Sequence edits in a minibinder against a DUF3574 domain-containing protein

The target is a DUF3574 domain-containing protein from Hyphomicrobiales.

Target sequence: MARGPFLLAALLAFATVPAEAQNGQAVSPAPGWQATPWADSVMLQTQMRFEMESPDGVGVSEQQWAKFLAEIIQPRFPQDVTVLEGTAPAKTGSAGVRLVLILHPNTPDALARVAAIAAAYGPRFGGAKVTRFDTPVRTGN

Starting binder sequence: MLKLIKRLEYDEEEGYFSFEFVFEEDPEEIFEVRIYPKDPEDAEDIENFSDDDLLTLVTMFLLAGAGPAAPVNFEIDGKLYPLIVEISLADEN

This is the structural model for those sequences.
């Protein structure tokens, strides 16, 4: 019965691997986590989730999204970007989401470019929501 | 599909907020998520995250393949929250 989507299969592997490299840090959860993994990472995985509907229920069209991708995202990250499409509950029933995955170095310049993308979305689309998630990828530790 | 089933109060002594979720396809296996804000002042904001935002965080964490525990920058509503996120089976302790 553990047929949760393929995304959920990764969770099951997660639950069975207390100490190995595929998960970045091979440790039990402990209060000292924040001092180690962040300092050693040379690469980050950034995920940005863009809601295709504003809080007022105004949709973001495919053409508007394509323009945002071409004008705001791609000039900052011309390579190593993956875009996934999905749907989520919304005020108008359901609306699309776009998940943008970026692999980049943990440098001030790359982080500023990510921040600029995240900051640009809401003002263009009536406050449509952006959620950002960064985590180190395993880079040789 | 993830379903949030329970929120627990912020544990001031240990410094984390927690909640439980299941995969709808296997509701007998309950997972606990612990969120440790690096800045204790962020705890109030984190306690007020919507169910949807909490489940989004879990989904992103699982997609990253980062843990069972990992440091995370999570940005929502224009504010970036430095966290440590941990997912475990709820009855392991």
């Amino acid at each position: 019965m553990a047929r949760g989507p393929f995304l959920l299969a990764a969770l099951l592997a997660f639950a069975t691997v207390p100490a190995e490299a595929q998960n970045g840090q091979a440790v039990s959860p402990a209060p000292g986590w924040q001092a180690t993994p962040w300092a050693d990472s040379v690469m980050l995985q950034t995920q940005m989730r863009f809601e295709m509907e504003s809080p007022d229920g105004v949709g973001v069209s495919e053409q508007q999204w394509a323009k945002f991708l071409a004008e705001i995202i791609q000039p900052r990250f011309p390579q190593d970007v993956t875009v996934l499409e999905g749907t989520a509950p919304a005020k108008t029933g359901s609306a699309g989401v776009r998940l943008v995955l970026i692999l980049h170095p943990n440098t001030p310049d790359a982080l500023a470019r990510v921040a600029a993308i995240a900051a640009a979305y809401g003002p263009r689309f009536g406050g449509a929501k952006v959620t950002r998630f960064d985590t180190p990828v395993r880079t040789g530790n | 599909m993830l379903k949030l089933i329970k929120r627990l109060e912020y544990d001031e002594e240990e410094g984390y907020f927690s909640f439980e979720f299941v995969f709808e396809e296997d509701p007998e296996e309950i997972f606990e998520v612990r969120i440790y804000p690096k800045d204790p002042e962020d705890a109030e904001d984190i306690e007020n995250f919507s169910d949807d935002d909490l489940l989004t965080l879990v989904t992103m964490f699982l997609l990253a393949g980062a843990g069972p525990a990992a440091p995370v920058n999570f940005e929502i509503d224009g504010k970036l929250y430095p966290l440590i996120v941990e997912i475990s089976l709820a009855d392991e302790n």

All structures and effects on binding described here come from computational prediction, not from laboratory measurement.

Introducing E28W/F31K into the binder gives tighter predicted binding. Neither the loop position 28 nor the strand position 31 holds a lasting contact with the target, before or after. The binder settles differently, bringing its M60 against target R49, so any benefit is probably indirect. This mutant becomes the reference, the best design so far, on which further edits are made.

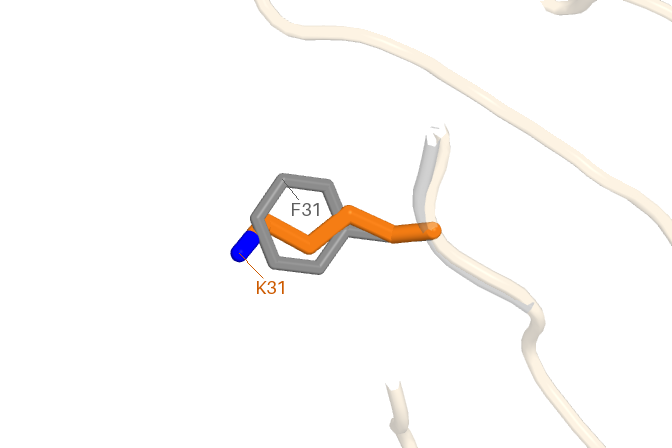
F31K, with the old binder overlaid on the new pose and no target residue near enough to draw; close-ups show old side chains gray, new ones orange and target residues blue. These views use one predicted model apiece and draw its polar contacts as dashes; the text goes by what most predictions agree on, which may be fewer bonds.

Predicted affinity after T56D/A64V is sharply reduced. Both sites lie in the binder's second helix. D56 turns a glancing contact into a salt bridge with target R49, and V64 reaches target T135 as well as F133, but binder M60 leaves R49. The new contacts do not explain the decline, and neither edit is kept.

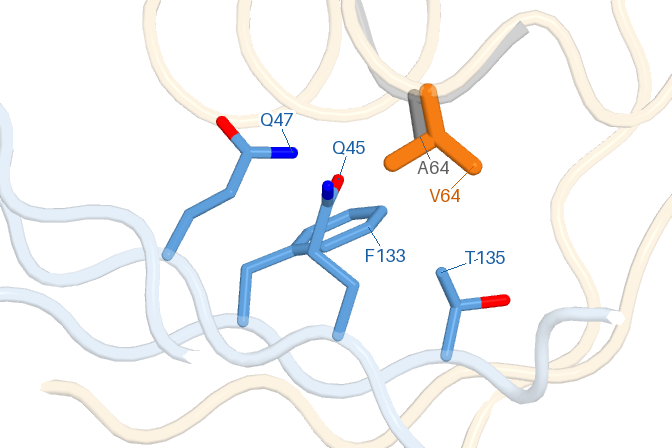
A64V near target Q45, Q47, F133 and T135, with the old binder overlaid on the new pose.

With A69I, the modelled complex seems just as tightly bound. Neither alanine nor isoleucine at this site in the binder's fourth strand engages the target consistently here, and the reference stands.

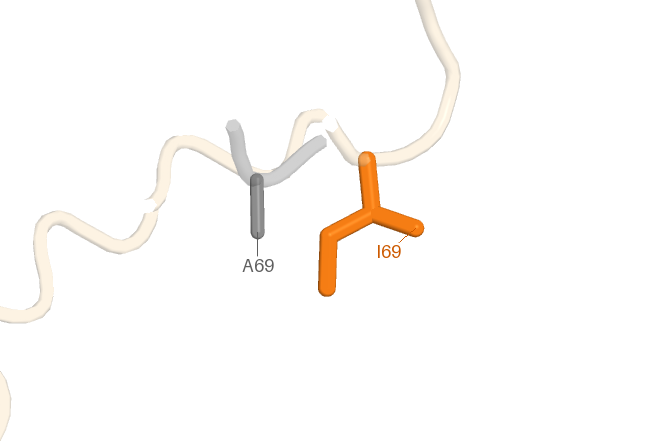
A69I, with no target residue near enough to draw.

Introducing K38W leaves predicted binding steady. The loop lysine only grazes target P37, whereas tryptophan rests against it. Aromatic rings often pair well with proline, but this contact brings no evident gain and is not retained.

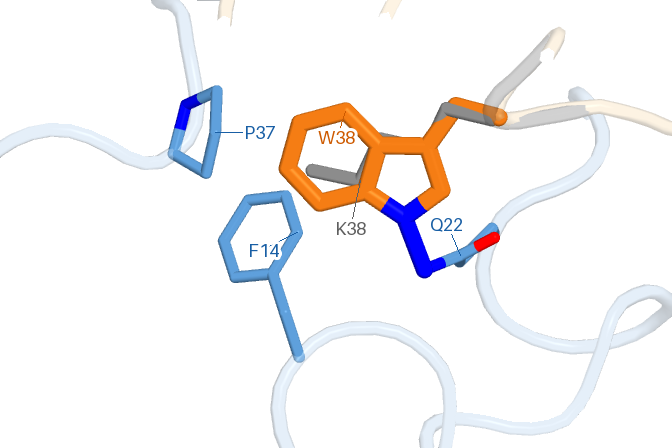
K38W near target F14, Q22 and P37, with the old binder overlaid on the new pose.

Computed affinity after T56V is essentially unchanged. Threonine brushes target R49 and T131, and the similarly sized valine lies against R49. The hydroxyl therefore appears dispensable, although the reference keeps T56.

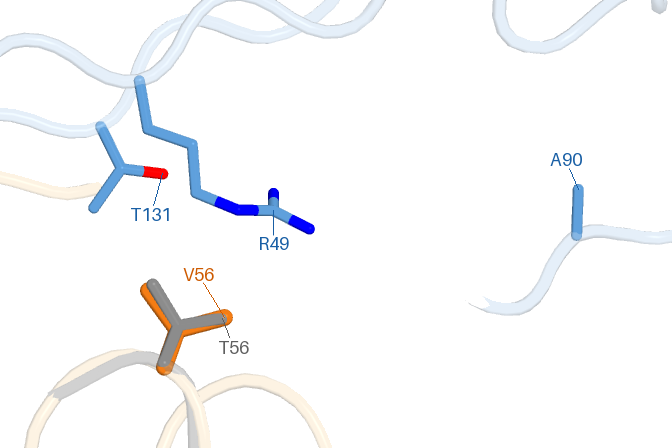
T56V near target R49, A90 and T131.

With N73D/L80Q, the predicted complex seems about as tightly bound as before. In the fourth strand, D73 preserves the backbone hydrogen bond to target D134, but loses contact with target W38 and puts a negative charge beside D134. Q80, in a loop, only skims target R132. The pair is tolerated but not adopted.

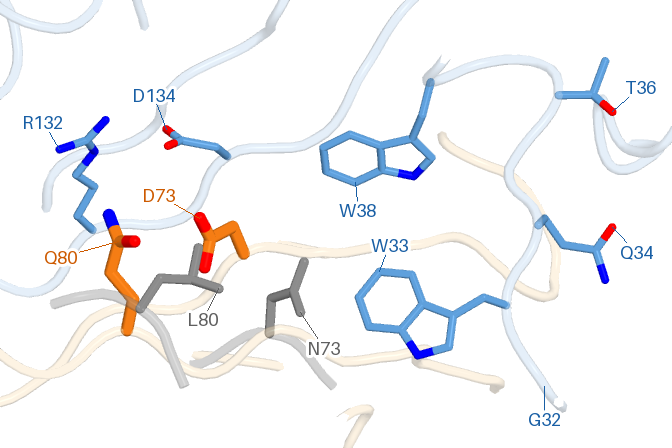
N73D/L80Q near target W33, W38, R132 and D134.

Introducing I76P gives tighter predicted binding. Isoleucine, just past the fourth strand, leans on target T131, whereas the proline residue forms a backbone hydrogen bond to target K129. Binder N73 also gains a hydrogen bond to target D134, and binder L80 meets target R132. Proline restricts the backbone and may hold the neighboring strand in a favorable position. This mutant becomes the reference.

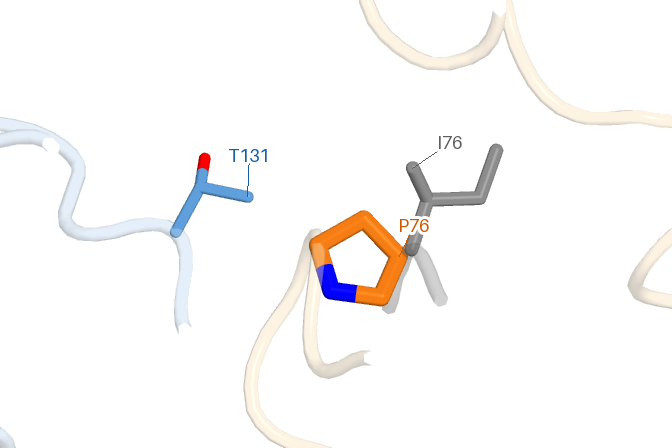
I76P beside target T131.

Predicted affinity after F23M/T56W is greatly reduced. Position 23, in the second strand, stays clear of the target. W56 extends the threonine's contact with target T131 to R49 and L99, while binder M60 loses R49 and binder L63 loses target Q47 and L101. The large ring may displace the helix, though F23M could also disturb the binder's fold. Both edits are dropped.

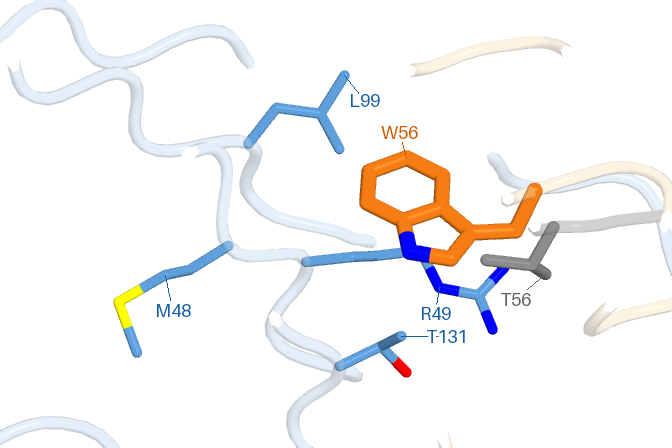
T56W near target M48, R49, L99 and T131.

With D52H/P76V, the modelled complex seems far more loosely bound. In the second helix, H52 exchanges a contact with target A90 for hydrogen bonds to target R49 and E51. V76 lacks the backbone bond to target K129, and binder L63 again leaves Q47 and L101. Removing the helpful proline is a plausible cause, but the edits are not tested separately. The reference stands.

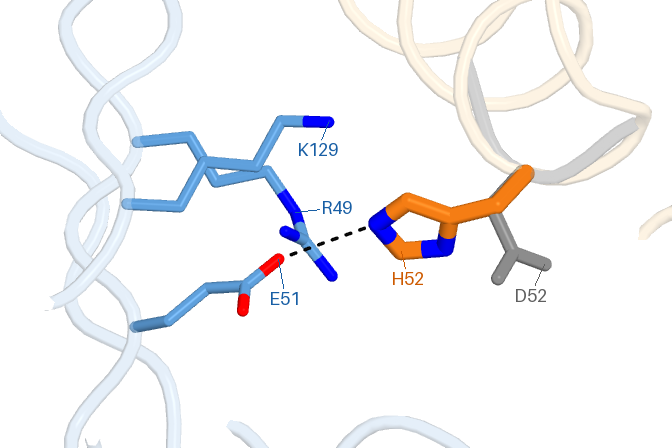
D52H near target R49, E51 and K129, with the old binder overlaid on the new pose.

Introducing A64Y gives much looser predicted binding. Tyrosine retains the alanine's contact with target F133 and adds hydrogen bonds to target T135 and the P136 backbone. Meanwhile, binder M60 separates from target R49, and binder L63 from target Q47 and L101. The local gains appear to come at the expense of the helix's overall fit, and A64 is kept.

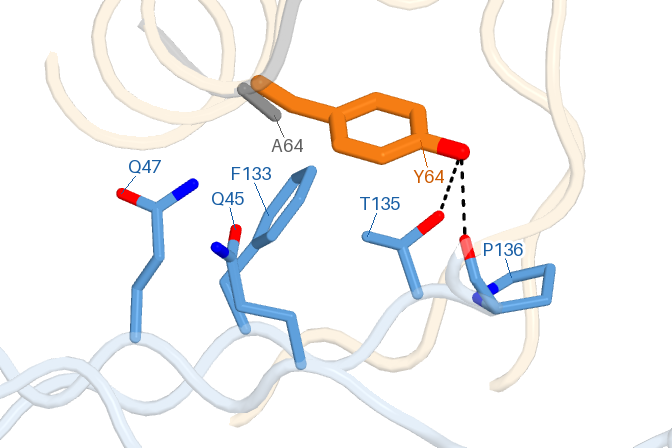
A64Y near target Q47, F133, T135 and P136, with the old binder overlaid on the new pose.

Computed affinity after A64W/E75Y is about the same. W64 touches target F133 and T135 and hydrogen-bonds to the P136 backbone, this time without those helix contacts being lost. Y75, in the fourth strand, gives up the salt bridge to target R132 but keeps the backbone bond and side-chain contact. Bulk alone may therefore not explain the A64Y result, although E75Y could be masking a cost. The reference is unchanged.

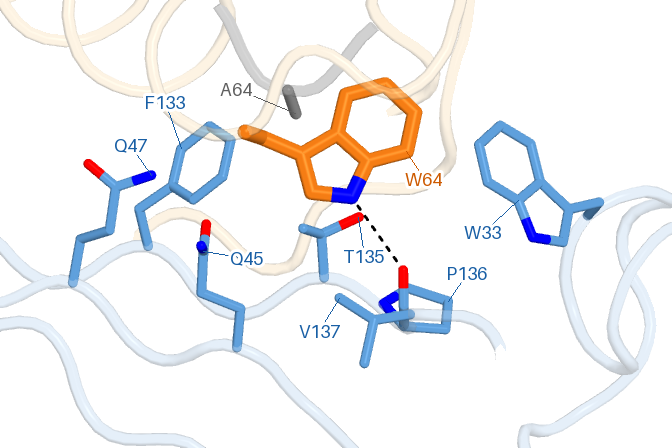
A64W near target Q47, F133, T135 and P136.

With L63F/E86Q, the predicted complex seems just as tightly bound. In the second helix, F63 stays against target L99 and L101 and trades Q47 for L84, suggesting that this leucine-rich patch accepts either hydrophobic side chain. Q86, in the fifth strand, comes only lightly against target Q25 and V27. Neither edit is carried forward.

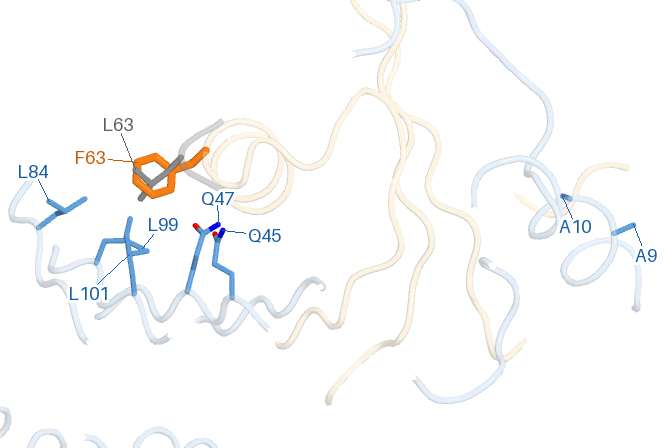
L63F near target Q47, L84, L99 and L101.

Introducing F61E/E86R gives looser predicted binding. E61, in the second helix, still touches target F133, but a carboxylate is a poor substitute for an aromatic partner. Binder P71 also loses its backbone bond to target T135 and its contact with P136. Position 86 is away from the target in both forms, making F61E the likelier, though unproven, cause. The reference stands.

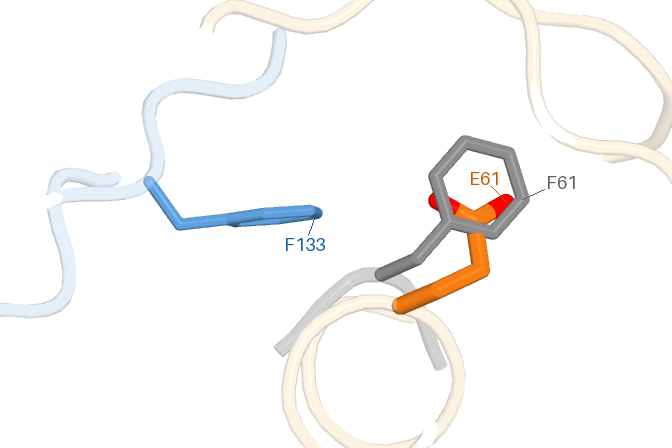
F61E beside target F133.

Predicted affinity after L63N/F74Q is greatly reduced, and no reliable bound arrangement emerges. In the reference, L63 lies against target Q47, L99 and L101, and F74, in the fourth strand, against target T131 and F133. Polar amides at both sites probably remove important hydrophobic burial, but the new contacts cannot be interpreted. The mutant is set aside.

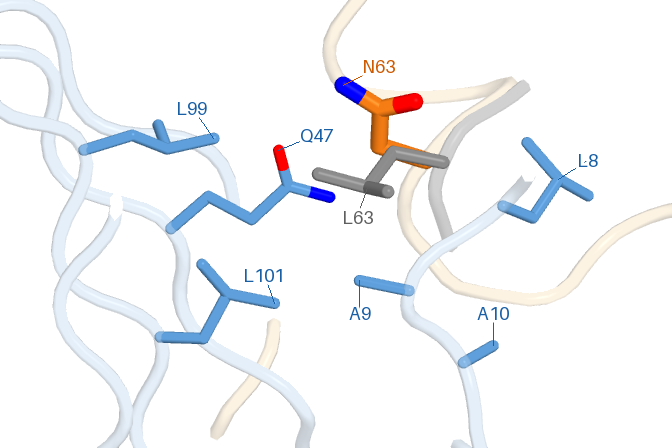
L63N near target Q47, L99 and L101, with the mutant overlaid on the earlier design's pose.

With M60F/F61H, the modelled complex seems much more loosely bound. F60 retains the methionine's contacts with target Q47, R49, T131 and F133, and H61 still meets F133. However, binder A64 leaves F133, and binder P71 loses its bond to target T135. A rigid ring at 60, a more polar ring at 61, or both may upset the fit. Neither edit is kept.

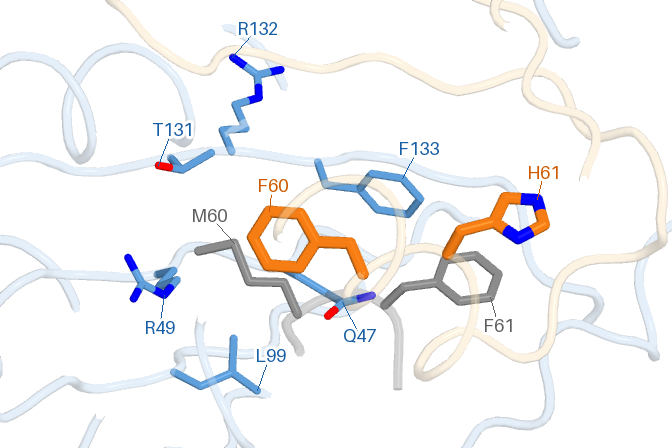
M60F/F61H near target Q47, R49, T131 and F133.

Introducing P37G/N73E gives much looser predicted binding. Position 37, in the binder's third strand, has no lasting target contact. E73 keeps the backbone bond to target D134 and reaches W38, but replaces the asparagine's additional hydrogen bond with a like-charge pairing. Because aspartate was tolerated here in an earlier background, repulsion may be only part of the cause, and glycine may also loosen the fold. The reference stands.

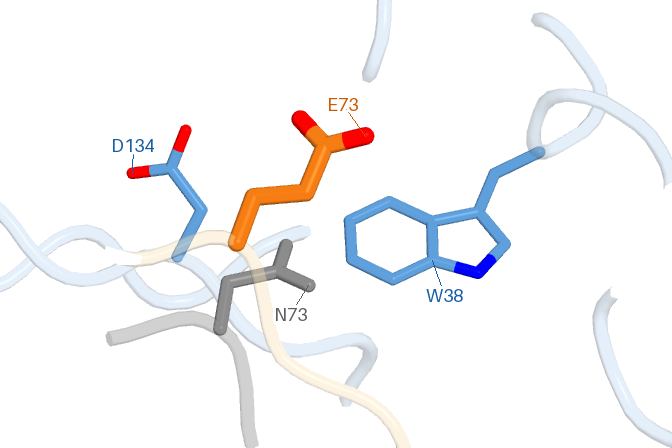
N73E near target W38 and D134.

Computed affinity after G65I is reduced. The glycine, in the loop after the second helix, just grazes target F14. Isoleucine makes no lasting contact, and binder L63 withdraws from target Q47 and L101. The turn may need a backbone geometry that a branched residue adopts poorly, and G65 is retained.

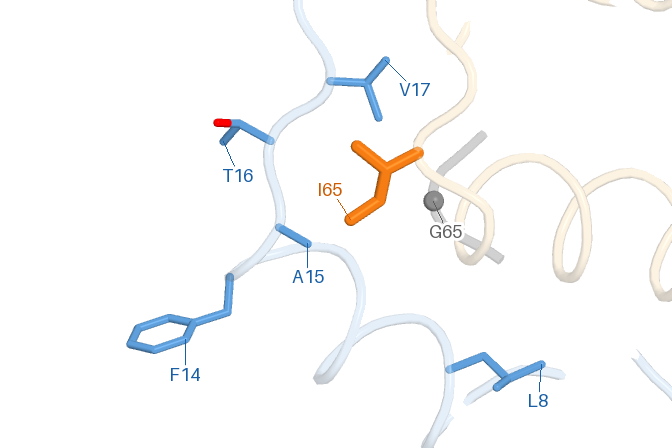
G65I near target L8, F14, A15, T16 and V17.

With D53Q/P71W, the predicted complex seems more loosely bound. Q53, in the second helix, loses the salt bridge to target K129. W71, in the fourth strand, keeps the backbone bond to target T135 but moves from P136 to target P37 and W38. Binder P76 also loses its bond to K129. Either edit could be responsible, and both are dropped.

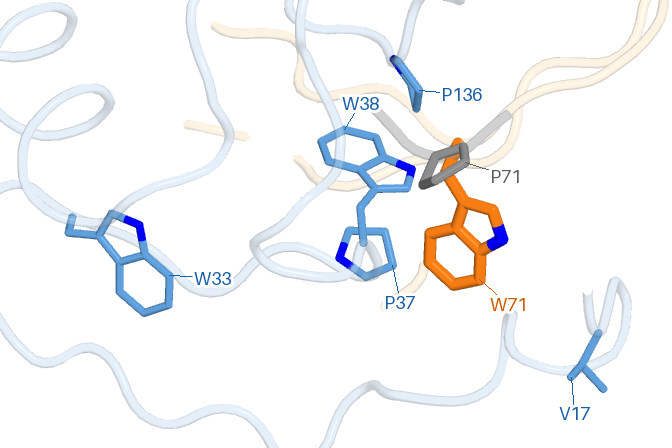
P71W near target W33, P37, W38 and P136.

Introducing A69I/E75M gives tighter predicted binding. Unlike the alanine in the reference, I69 rests against target P29. M75 forgoes the salt bridge to target R132 but keeps the backbone bond, and its flexible nonpolar side chain still lies against the arginine. A69I alone was neutral before I76P was added, so the gain may reflect E75M or the combination. This mutant becomes the reference.

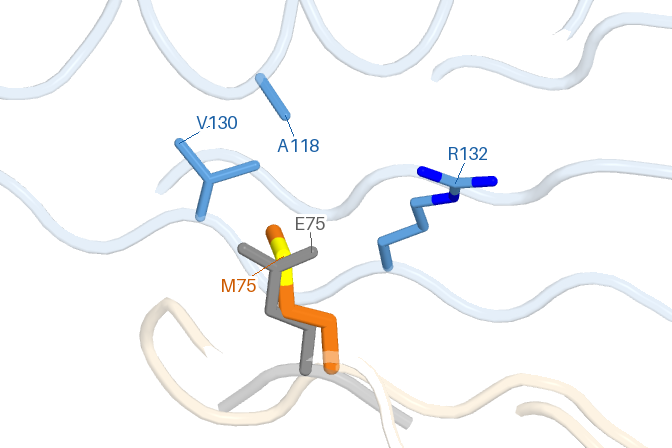
E75M near target A118, V130 and R132.

The best design overall carries E28W/F31K/A69I/E75M/I76P. Its predicted binding is far better than that of the starting design, and its interface is modelled with confidence.

Final binder sequence: MLKLIKRLEYDEEEGYFSFEFVFEEDPWEIKEVRIYPKDPEDAEDIENFSDDDLLTLVTMFLLAGAGPIAPVNFMPDGKLYPLIVEISLADEN

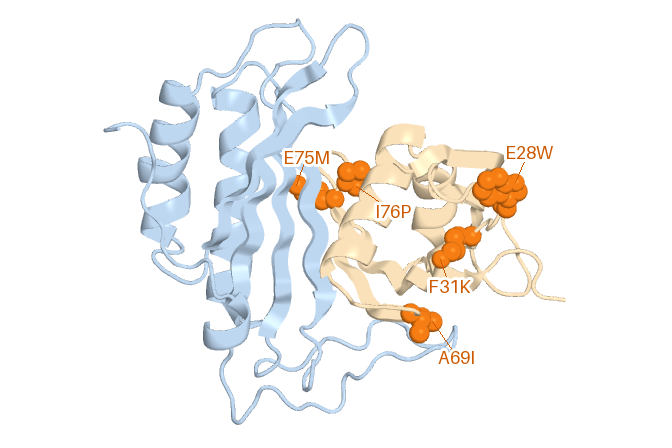
The whole final complex, with the target pale blue, the binder pale orange and side chains that differ from the start as orange spheres.

The predictions favor a binder that covers target F133 with nonpolar side chains from both a helix and a strand. Binder L57, M60, F61, A64, V72 and F74 do this, while position 63 suits leucine or phenylalanine. The strand hydrogen-bonds through its backbone to target R132, D134 and T135, with proline at 71, a neutral amide at 73 and methionine at 75 in the best design, where I69 also meets target P29. Proline at 76 is the only edit predicted to help on its own. Binder D53 supplies a salt bridge to target K129, whereas the one to R132 appears dispensable.

The predictions also favor threonine or valine at 56, alanine over tyrosine at 64, and glycine at 65. They argue against polar replacements at 61, 63 and 74, although these were tested only in paired edits. New salt bridges and hydrogen bonds are not expected to help when they come at the cost of the helix's existing fit.